# Designing a minibinder for a PCI domain-containing protein

The target is a PCI domain-containing protein from leotiomyceta.

Target sequence: MEQIKALNALEPFLALTKSATSPRAVIDLITRATAAPGTYIFTELLLTPQIQALSTGTPEQAAYLTLLEIFSYGTYIDYTSNPSLPTLSPAQTLKLRQLSFLTLAKILPT

Starting binder: SEKVAKEFTKAAKKLLKEFKKELAQIEKENPKLKELPYEERIEVLHEIRVLEVKYLFKLTKKFLSHYFPEVLDYMERKQKKLNQ

Predicted structure:
Amino acid sequence: MEQIKALNALEPFLALTKSATSPRAVIDLITRATAAPGTYIFTELLLTPQIQALSTGTPEQAAYLTLLEIFSYGTYIDYTSNPSLPTLSPAQTLKLRQLSFLTLAKILPT
Amino acid sequence: SEKVAKEFTKAAKKLLKEFKKELAQIEKENPKLKELPYEERIEVLHEIRVLEVKYLFKLTKKFLSHYFPEVLDYMERKQKKLNQ
């Protein structure tokens, strides 16, 4: 447990998000955080007021909130099932597929 | 393919059983998760994602990553079918 927390590289992105002054900066930070090496746990970022404020913004802003929710507790299937979401980079795609692995493990044959 | 998924499942049996046991305990402690207020629901989902990442790293250490694409493709296809 302590190893997982020590491996989480989210803290620089958290700090930048808490000081962000525009929705564009917040969107950029979501993209960078979900692509970054070593980041895997996004729920603390998700719950920041700056991220939550995206829900009442433009459709694009709301789409980035949804994307971060998927990275925080969803799967790659949730992403591909929603065509309105931003296109993922290869790094983001790999990470989301890795994050999905254990979520989907219940489907594995016995 | 289903064959690769079965081989992975057999080789990973102990780790997957441990994961499923821990997951079941979290779910037992949090019945009706969808009825919780948003922030409380996210805290439970956080606990689950932390558990998932813990076992992702355990499996990665044991198996190298060459099994993951094929097993993941199988799981994704099957989940999409269930969602229809």

Every structure and binding effect here is computed, not measured.

## F8V, E39D and E52N

Q: Binder Phe8 rests on target Phe101 and Leu108, Glu39 grazes target Leu47, and Glu52 meets target Leu102 and hydrogen-bonds to Thr103. What if all three shrink?

A: Predicted affinity falls, so the start remains the working design. Val8 loses steady contact, Asp39 still grazes, and Asn52 keeps only the hydrogen bond. Lost packing is the likely cost.

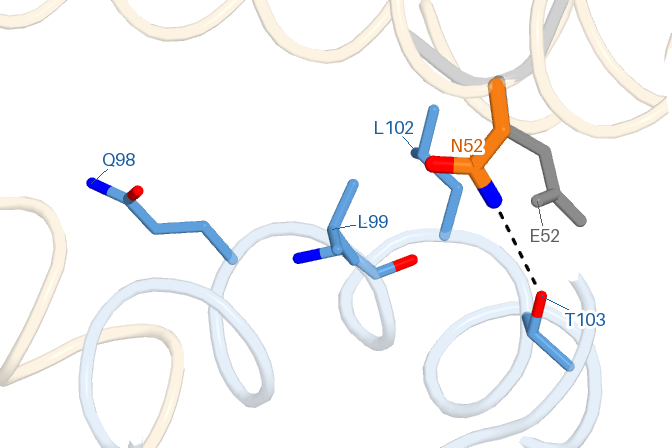
E52N near target Leu102 and Thr103, with the old side chain gray, the new one orange and target residues blue. The close-ups each come from a single predicted structure, whose polar contacts are dashed; a bond that most other predictions lack is treated as absent in the text.

## L45M, L56P and K80R

Q: Binder Leu45 touches target Tyr73, Leu56 target Gln98 and Leu102, and Lys80 target Ile77. How do methionine, proline and arginine fare there?

A: This candidate is far less likely to bind, by the model, which cannot place it reliably. Proline is the main suspect, since it disrupts backbone hydrogen bonding and position 56 lies within helix 2.

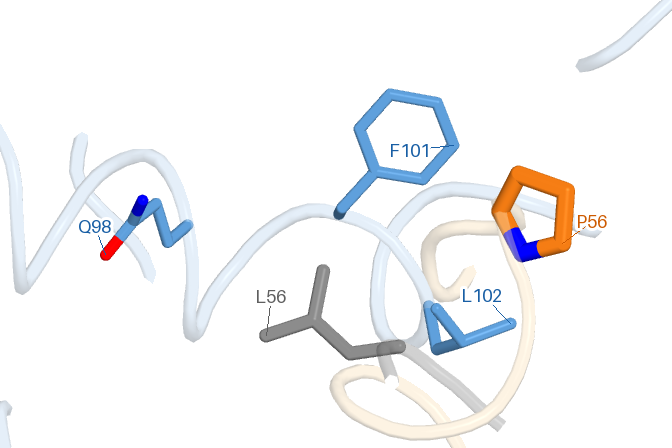
L56P, overlaid on the earlier pose, near target Gln98, Phe101 and Leu102.

## Y38Q, I42H and E43I

Q: Binder Tyr38 lies against target Leu47 and hydrogen-bonds to Gln52 and Glu69. Binder Ile42 nestles among target Thr43, Leu46, Leu47 and Tyr73, while Glu43 brushes Leu47. What do these swaps do?

A: They are predicted to weaken binding. Gln38 and Ile43 make no lasting contact. His42 gains a hydrogen bond to target Tyr73 but leaves Thr43 and Leu46, probably a poor trade.

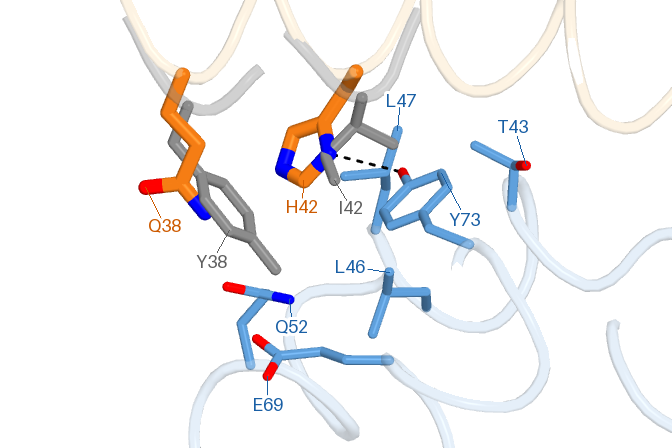
I42H and Y38Q near target Leu47, Gln52, Glu69 and Tyr73.

## L56S

Q: Binder Leu56 sits against target Gln98 and Leu102. What happens with serine?

A: The swap is expected to hurt. Ser56 only skims target Phe101 and Leu102, and some helix 3 contacts fade. A small polar side chain apparently leaves this greasy patch poorly covered.

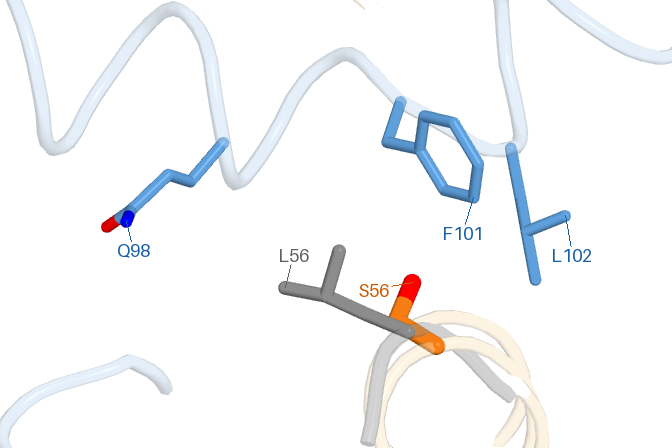
L56S near target Gln98, Phe101 and Leu102.

## L56F and K80L

Q: What if binder Leu56, on target Gln98 and Leu102, becomes phenylalanine, while Lys80, on target Ile77, becomes leucine?

A: Predicted affinity holds about steady, and the working design stays. Phe56 trades target Leu102 for Phe101, while Leu80 drifts off Ile77. Gains and losses may cancel.

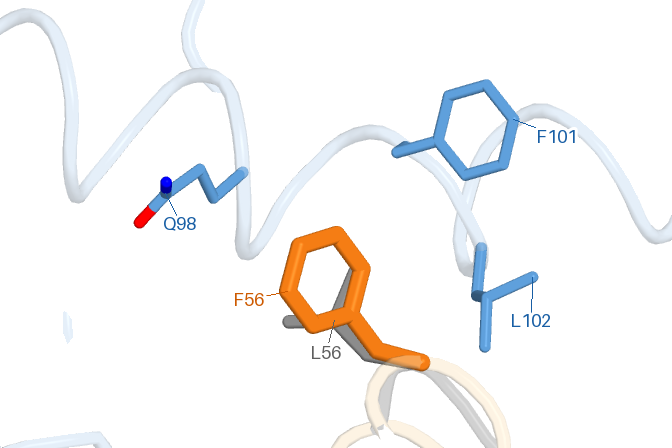
L56F near target Gln98, Phe101 and Leu102.

## Y38R, L45H and S65M

Q: Binder Tyr38 engages target Leu47, Gln52 and Glu69, Leu45 touches target Tyr73, and Ser65 has no steady partner. What do arginine, histidine and methionine bring?

A: Predicted affinity falls sharply. Arg38 forms a salt bridge with target Glu69 but leaves Leu47, and binder Ile42 loses target Leu46 and Tyr73. His45 keeps its contact and Met65 finds none. A charge pair may be no substitute for the ring's packing.

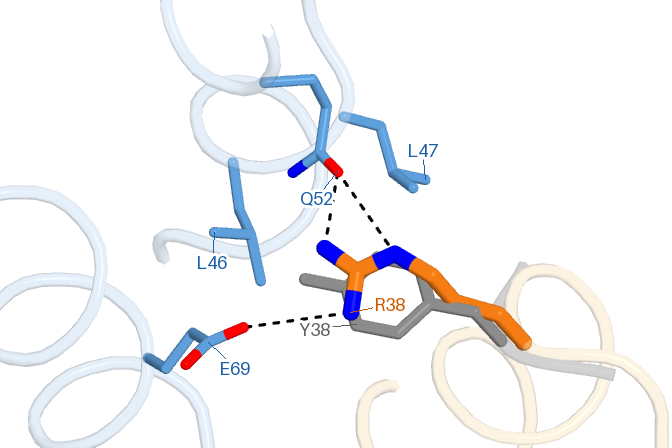
Y38R near target Leu47, Gln52 and Glu69.

## K78W

Q: Binder Lys78, in helix 3, leans on target Ile107. How does tryptophan do there?

A: It is predicted to weaken binding. Trp78 finds no stable partner, the binder shifts, and its Phe8 comes off target Phe101 and Leu108. The bulky ring may not fit the original arrangement.

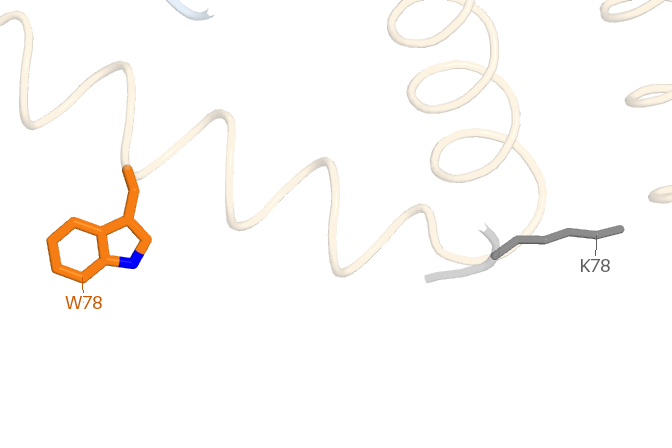
K78W, with the old binder overlaid on the new pose and no target residue close enough to draw.

## K20F and Q79Y

Q: Binder Lys20 just reaches target Ala105, and Gln79 touches target Leu104 and Ile107. What happens when both become aromatic?

A: Predicted affinity rises, and this becomes the working design. Phe20 covers target Ala105 and Lys106, Tyr79 adds target Ile77, and binder Lys78 gains a hydrogen bond to the backbone of target Ile107. The rings probably bury more nonpolar surface, though their shares cannot be separated.

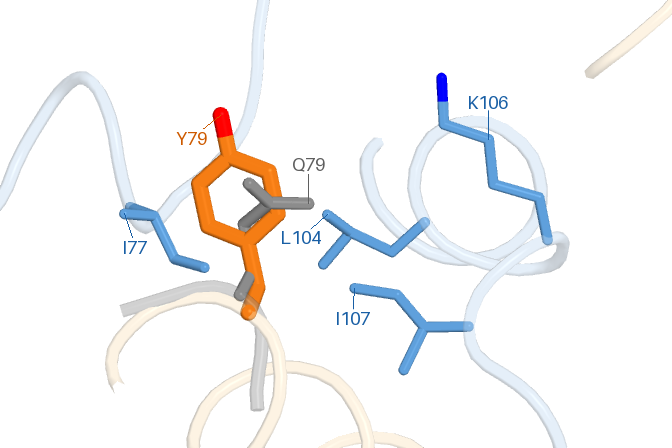
Q79Y near target Ile77, Leu104 and Ile107.

## F8H and Y55L

Q: Binder Phe8 lies on target Phe101 and Leu108, and Tyr55 on target Leu102. What follows from histidine and leucine?

A: The model makes binding much less likely. Leu55 retains its contact, but His8 has no steady one, and binder Ala5 and Lys6 leave target Pro109. Helix 1 may need a hydrophobic anchor that histidine cannot supply.

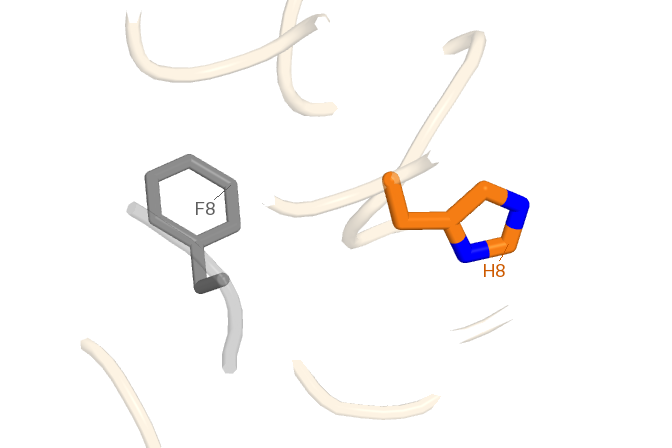
F8H, with the old binder overlaid on the new pose and no target residue close enough to draw.

## A11K, L56F and K80I

Q: In the working design, binder Ala11 has no steady partner, Leu56 touches target Gln98, and Lys80 target Ile77. How does this trio fare?

A: It is predicted to strengthen binding, and all three swaps carry forward. Phe56 spans target Gln98, Phe101 and Leu102, Ile80 holds Ile77, and Lys11 stays off the interface. Fuller coverage may help, but L56F brought no predicted gain alongside K80L, so the credit is uncertain.

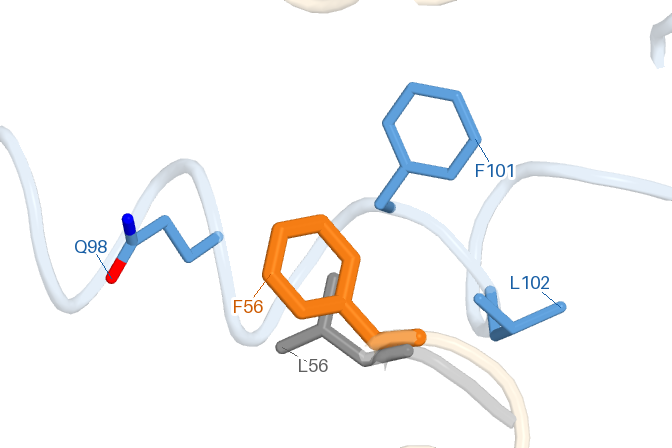
L56F beside target Gln98, Phe101 and Leu102.

## H46Y and L59F

Q: Binder His46 hydrogen-bonds to target Thr43, and Leu59 touches target Phe101 and Leu102. What do larger side chains do?

A: They are expected to hurt. Tyr46 reaches target Ile41 but drops the hydrogen bond, Phe59 keeps only Leu102, and binder Phe56 loses Leu102. The extra bulk may crowd neighbors.

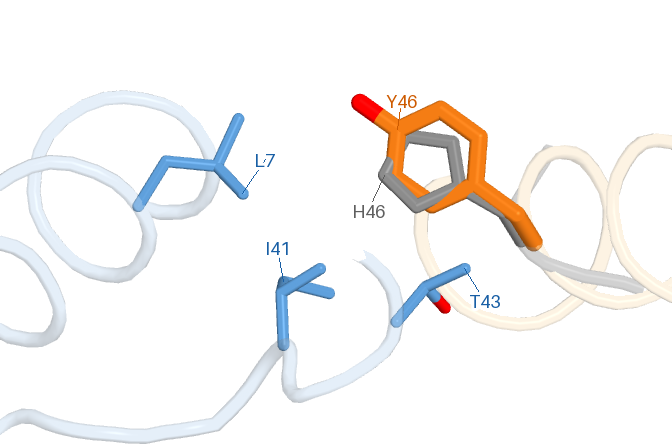
H46Y near target Leu7, Ile41 and Thr43.

## R49Y, V50Y and K78T

Q: Binder Arg49 hydrogen-bonds to the backbone of target Phe71 and Gly74, Val50 touches target Gln3 and Ile41, and Lys78 holds target Ile107. What comes of two tyrosines and a threonine?

A: Predicted affinity drops steeply, and no trustworthy binding arrangement emerges. Tyrosine probably cannot reproduce arginine's backbone bonds, though any of these swaps could be responsible.

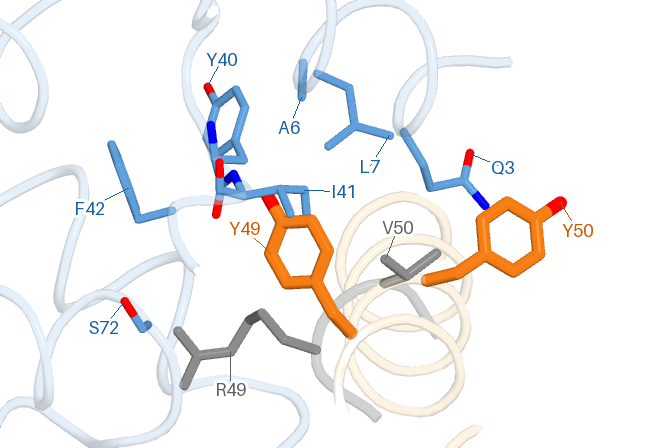
R49Y and V50Y, overlaid on the earlier pose, near target Gln3, Tyr40, Ile41 and Ser72.

## F20K, V50K and F57L

Q: Binder Phe20 covers target Ala105 and Lys106, Val50 meets target Gln3 and Ile41, and Phe57 target Glu2 and Tyr40. What about two lysines and a leucine?

A: The candidate is predicted to bind far more weakly. Lys20 leaves target Ala105, while Lys50 and Leu57 keep their partners. Both lysines add hydrogen bonds, to target Thr110 and Gln3 respectively, but charge on nonpolar surfaces may cost more.

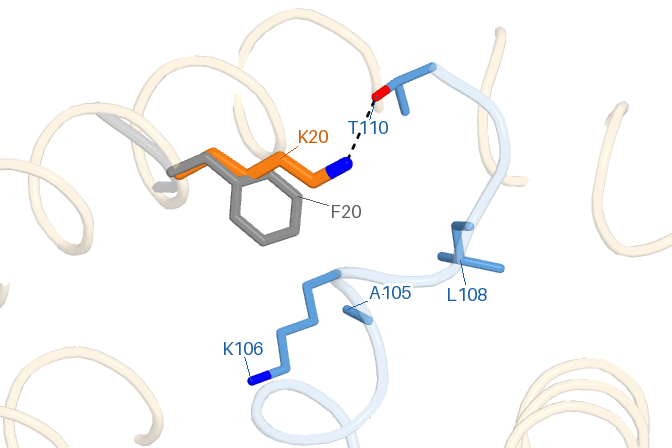
F20K near target Ala105, Lys106, Leu108 and Thr110.

## F63G

Q: Binder Phe63 sits in a loop, without steady target contact. What does removing its side chain do?

A: Predicted affinity rises, giving a new working design. Gly63 makes no steady contact either, and binder Leu59 loses target Leu102, so contacts do not explain the gain. Glycine may ease the turn between helices 2 and 3.

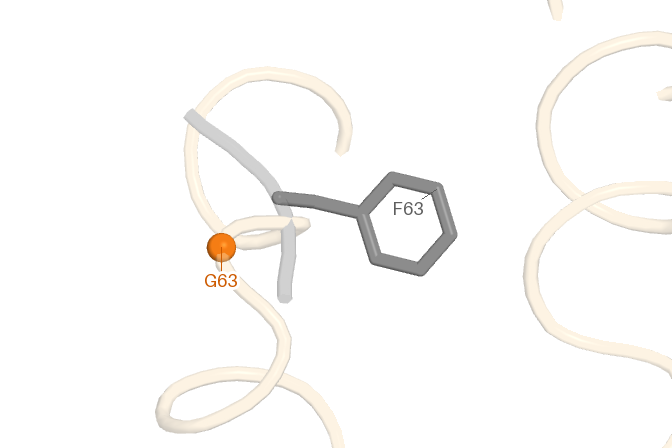
F63G, with no target residue close enough to draw.

## F8N, F19L and L82W

Q: Binder Phe8 touches target Phe101 and Leu108, Phe19 target Leu102, and Leu82 target Ile107. Where do these swaps lead?

A: They are expected to hurt badly. Leu19 keeps its partner and Trp82 moves to target Leu108 and Pro109, but Asn8 disengages, and binder Ala5 and Lys6 again leave Pro109. Phe8 looks important, though it is never swapped alone.

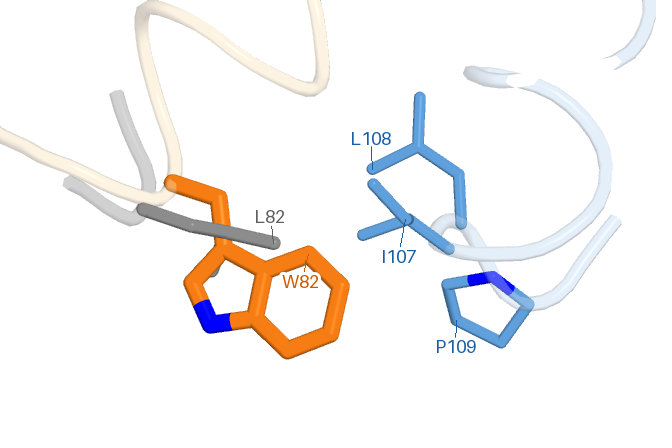
L82W near target Ile107, Leu108 and Pro109.

## E39D and E52Q

Q: Binder Glu39 brushes target Leu47, while Glu52 lies against target Leu102 and Thr103, hydrogen-bonding to the latter. What if one shortens and the other loses its charge?

A: Predicted binding is essentially unchanged, and neither swap is kept. Asp39 still brushes Leu47. Gln52 preserves the hydrogen bond and, unlike the shorter asparagine, reaches Leu102.

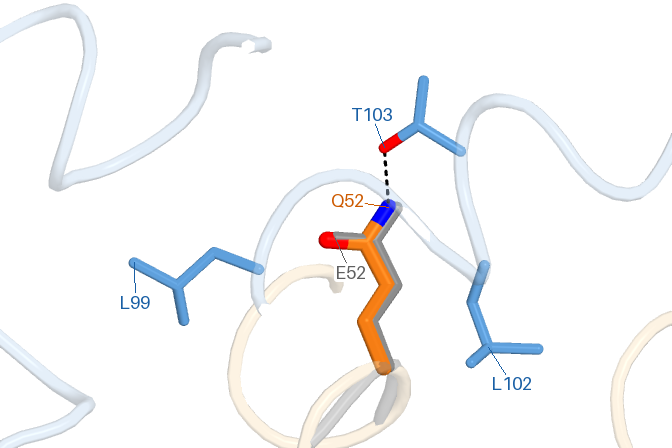
E52Q near target Leu99, Leu102 and Thr103.

## E52Q

Q: What does glutamine alone do in place of binder Glu52, the partner of target Leu102 and Thr103?

A: Predicted affinity stays level, as does the working design. Gln52 maintains the Leu102 contact and the Thr103 hydrogen bond, suggesting that the negative charge is dispensable.

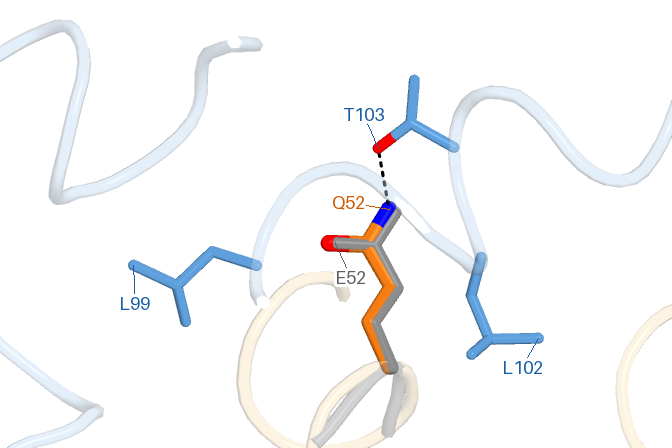
E52Q beside target Leu99, Leu102 and Thr103.

## L45H, K62R and K78L

Q: Binder Leu45 touches target Tyr73, Lys62 has no steady partner, and Lys78 hydrogen-bonds to the backbone of target Ile107. How does this combination fare?

A: It is about as likely to bind, by the model, and is not adopted. His45 stays on Tyr73, Arg62 remains free, and Leu78 touches Ile107 without the bond. Histidine seems tolerable at 45, which points toward Y38R or S65M in the earlier predicted drop.

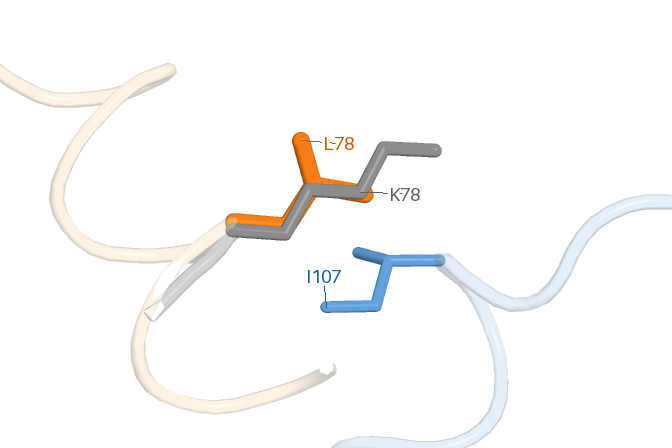
K78L near target Ile107.

## The resulting design

The best design carries A11K, K20F, L56F, F63G, Q79Y and K80I. It is predicted to bind far better than the start, with a confidently modelled interface.

Final binder: SEKVAKEFTKKAKKLLKEFFKELAQIEKENPKLKELPYEERIEVLHEIRVLEVKYFFKLTKKGLSHYFPEVLDYMERKYIKLNQ

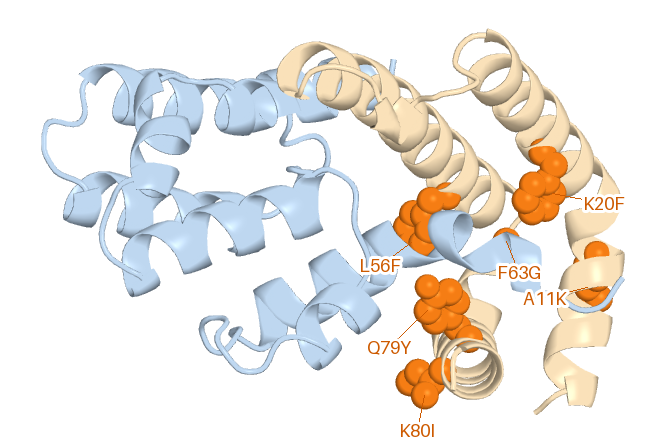
The final complex, with the target pale blue, the binder pale orange and side chains that differ from the start as orange spheres.

## What this target wants

The predictions favor broad hydrophobic cover of the target's Phe101 to Pro109 stretch. Binder Phe8, Phe20 and Tyr79 supply rings, position 56 takes leucine or phenylalanine, and Ile80 meets target Ile77.

Along helix 2, they favor keeping binder Tyr38 and Ile42 around target Leu47, and Val50 on target Ile41. Hydrogen bonds come from binder His46 to target Thr43, Arg49 to the target backbone, and glutamate or glutamine at 52 to target Thr103. Away from the interface, glycine suits loop position 63.

The predictions argue against serine or proline at 56, tryptophan at 78, smaller or polar residues at 8, and trading nonpolar packing for a new hydrogen bond or salt bridge. Most of these preferences rest on combined swaps; only L56S, K78W, F63G and E52Q are tested alone.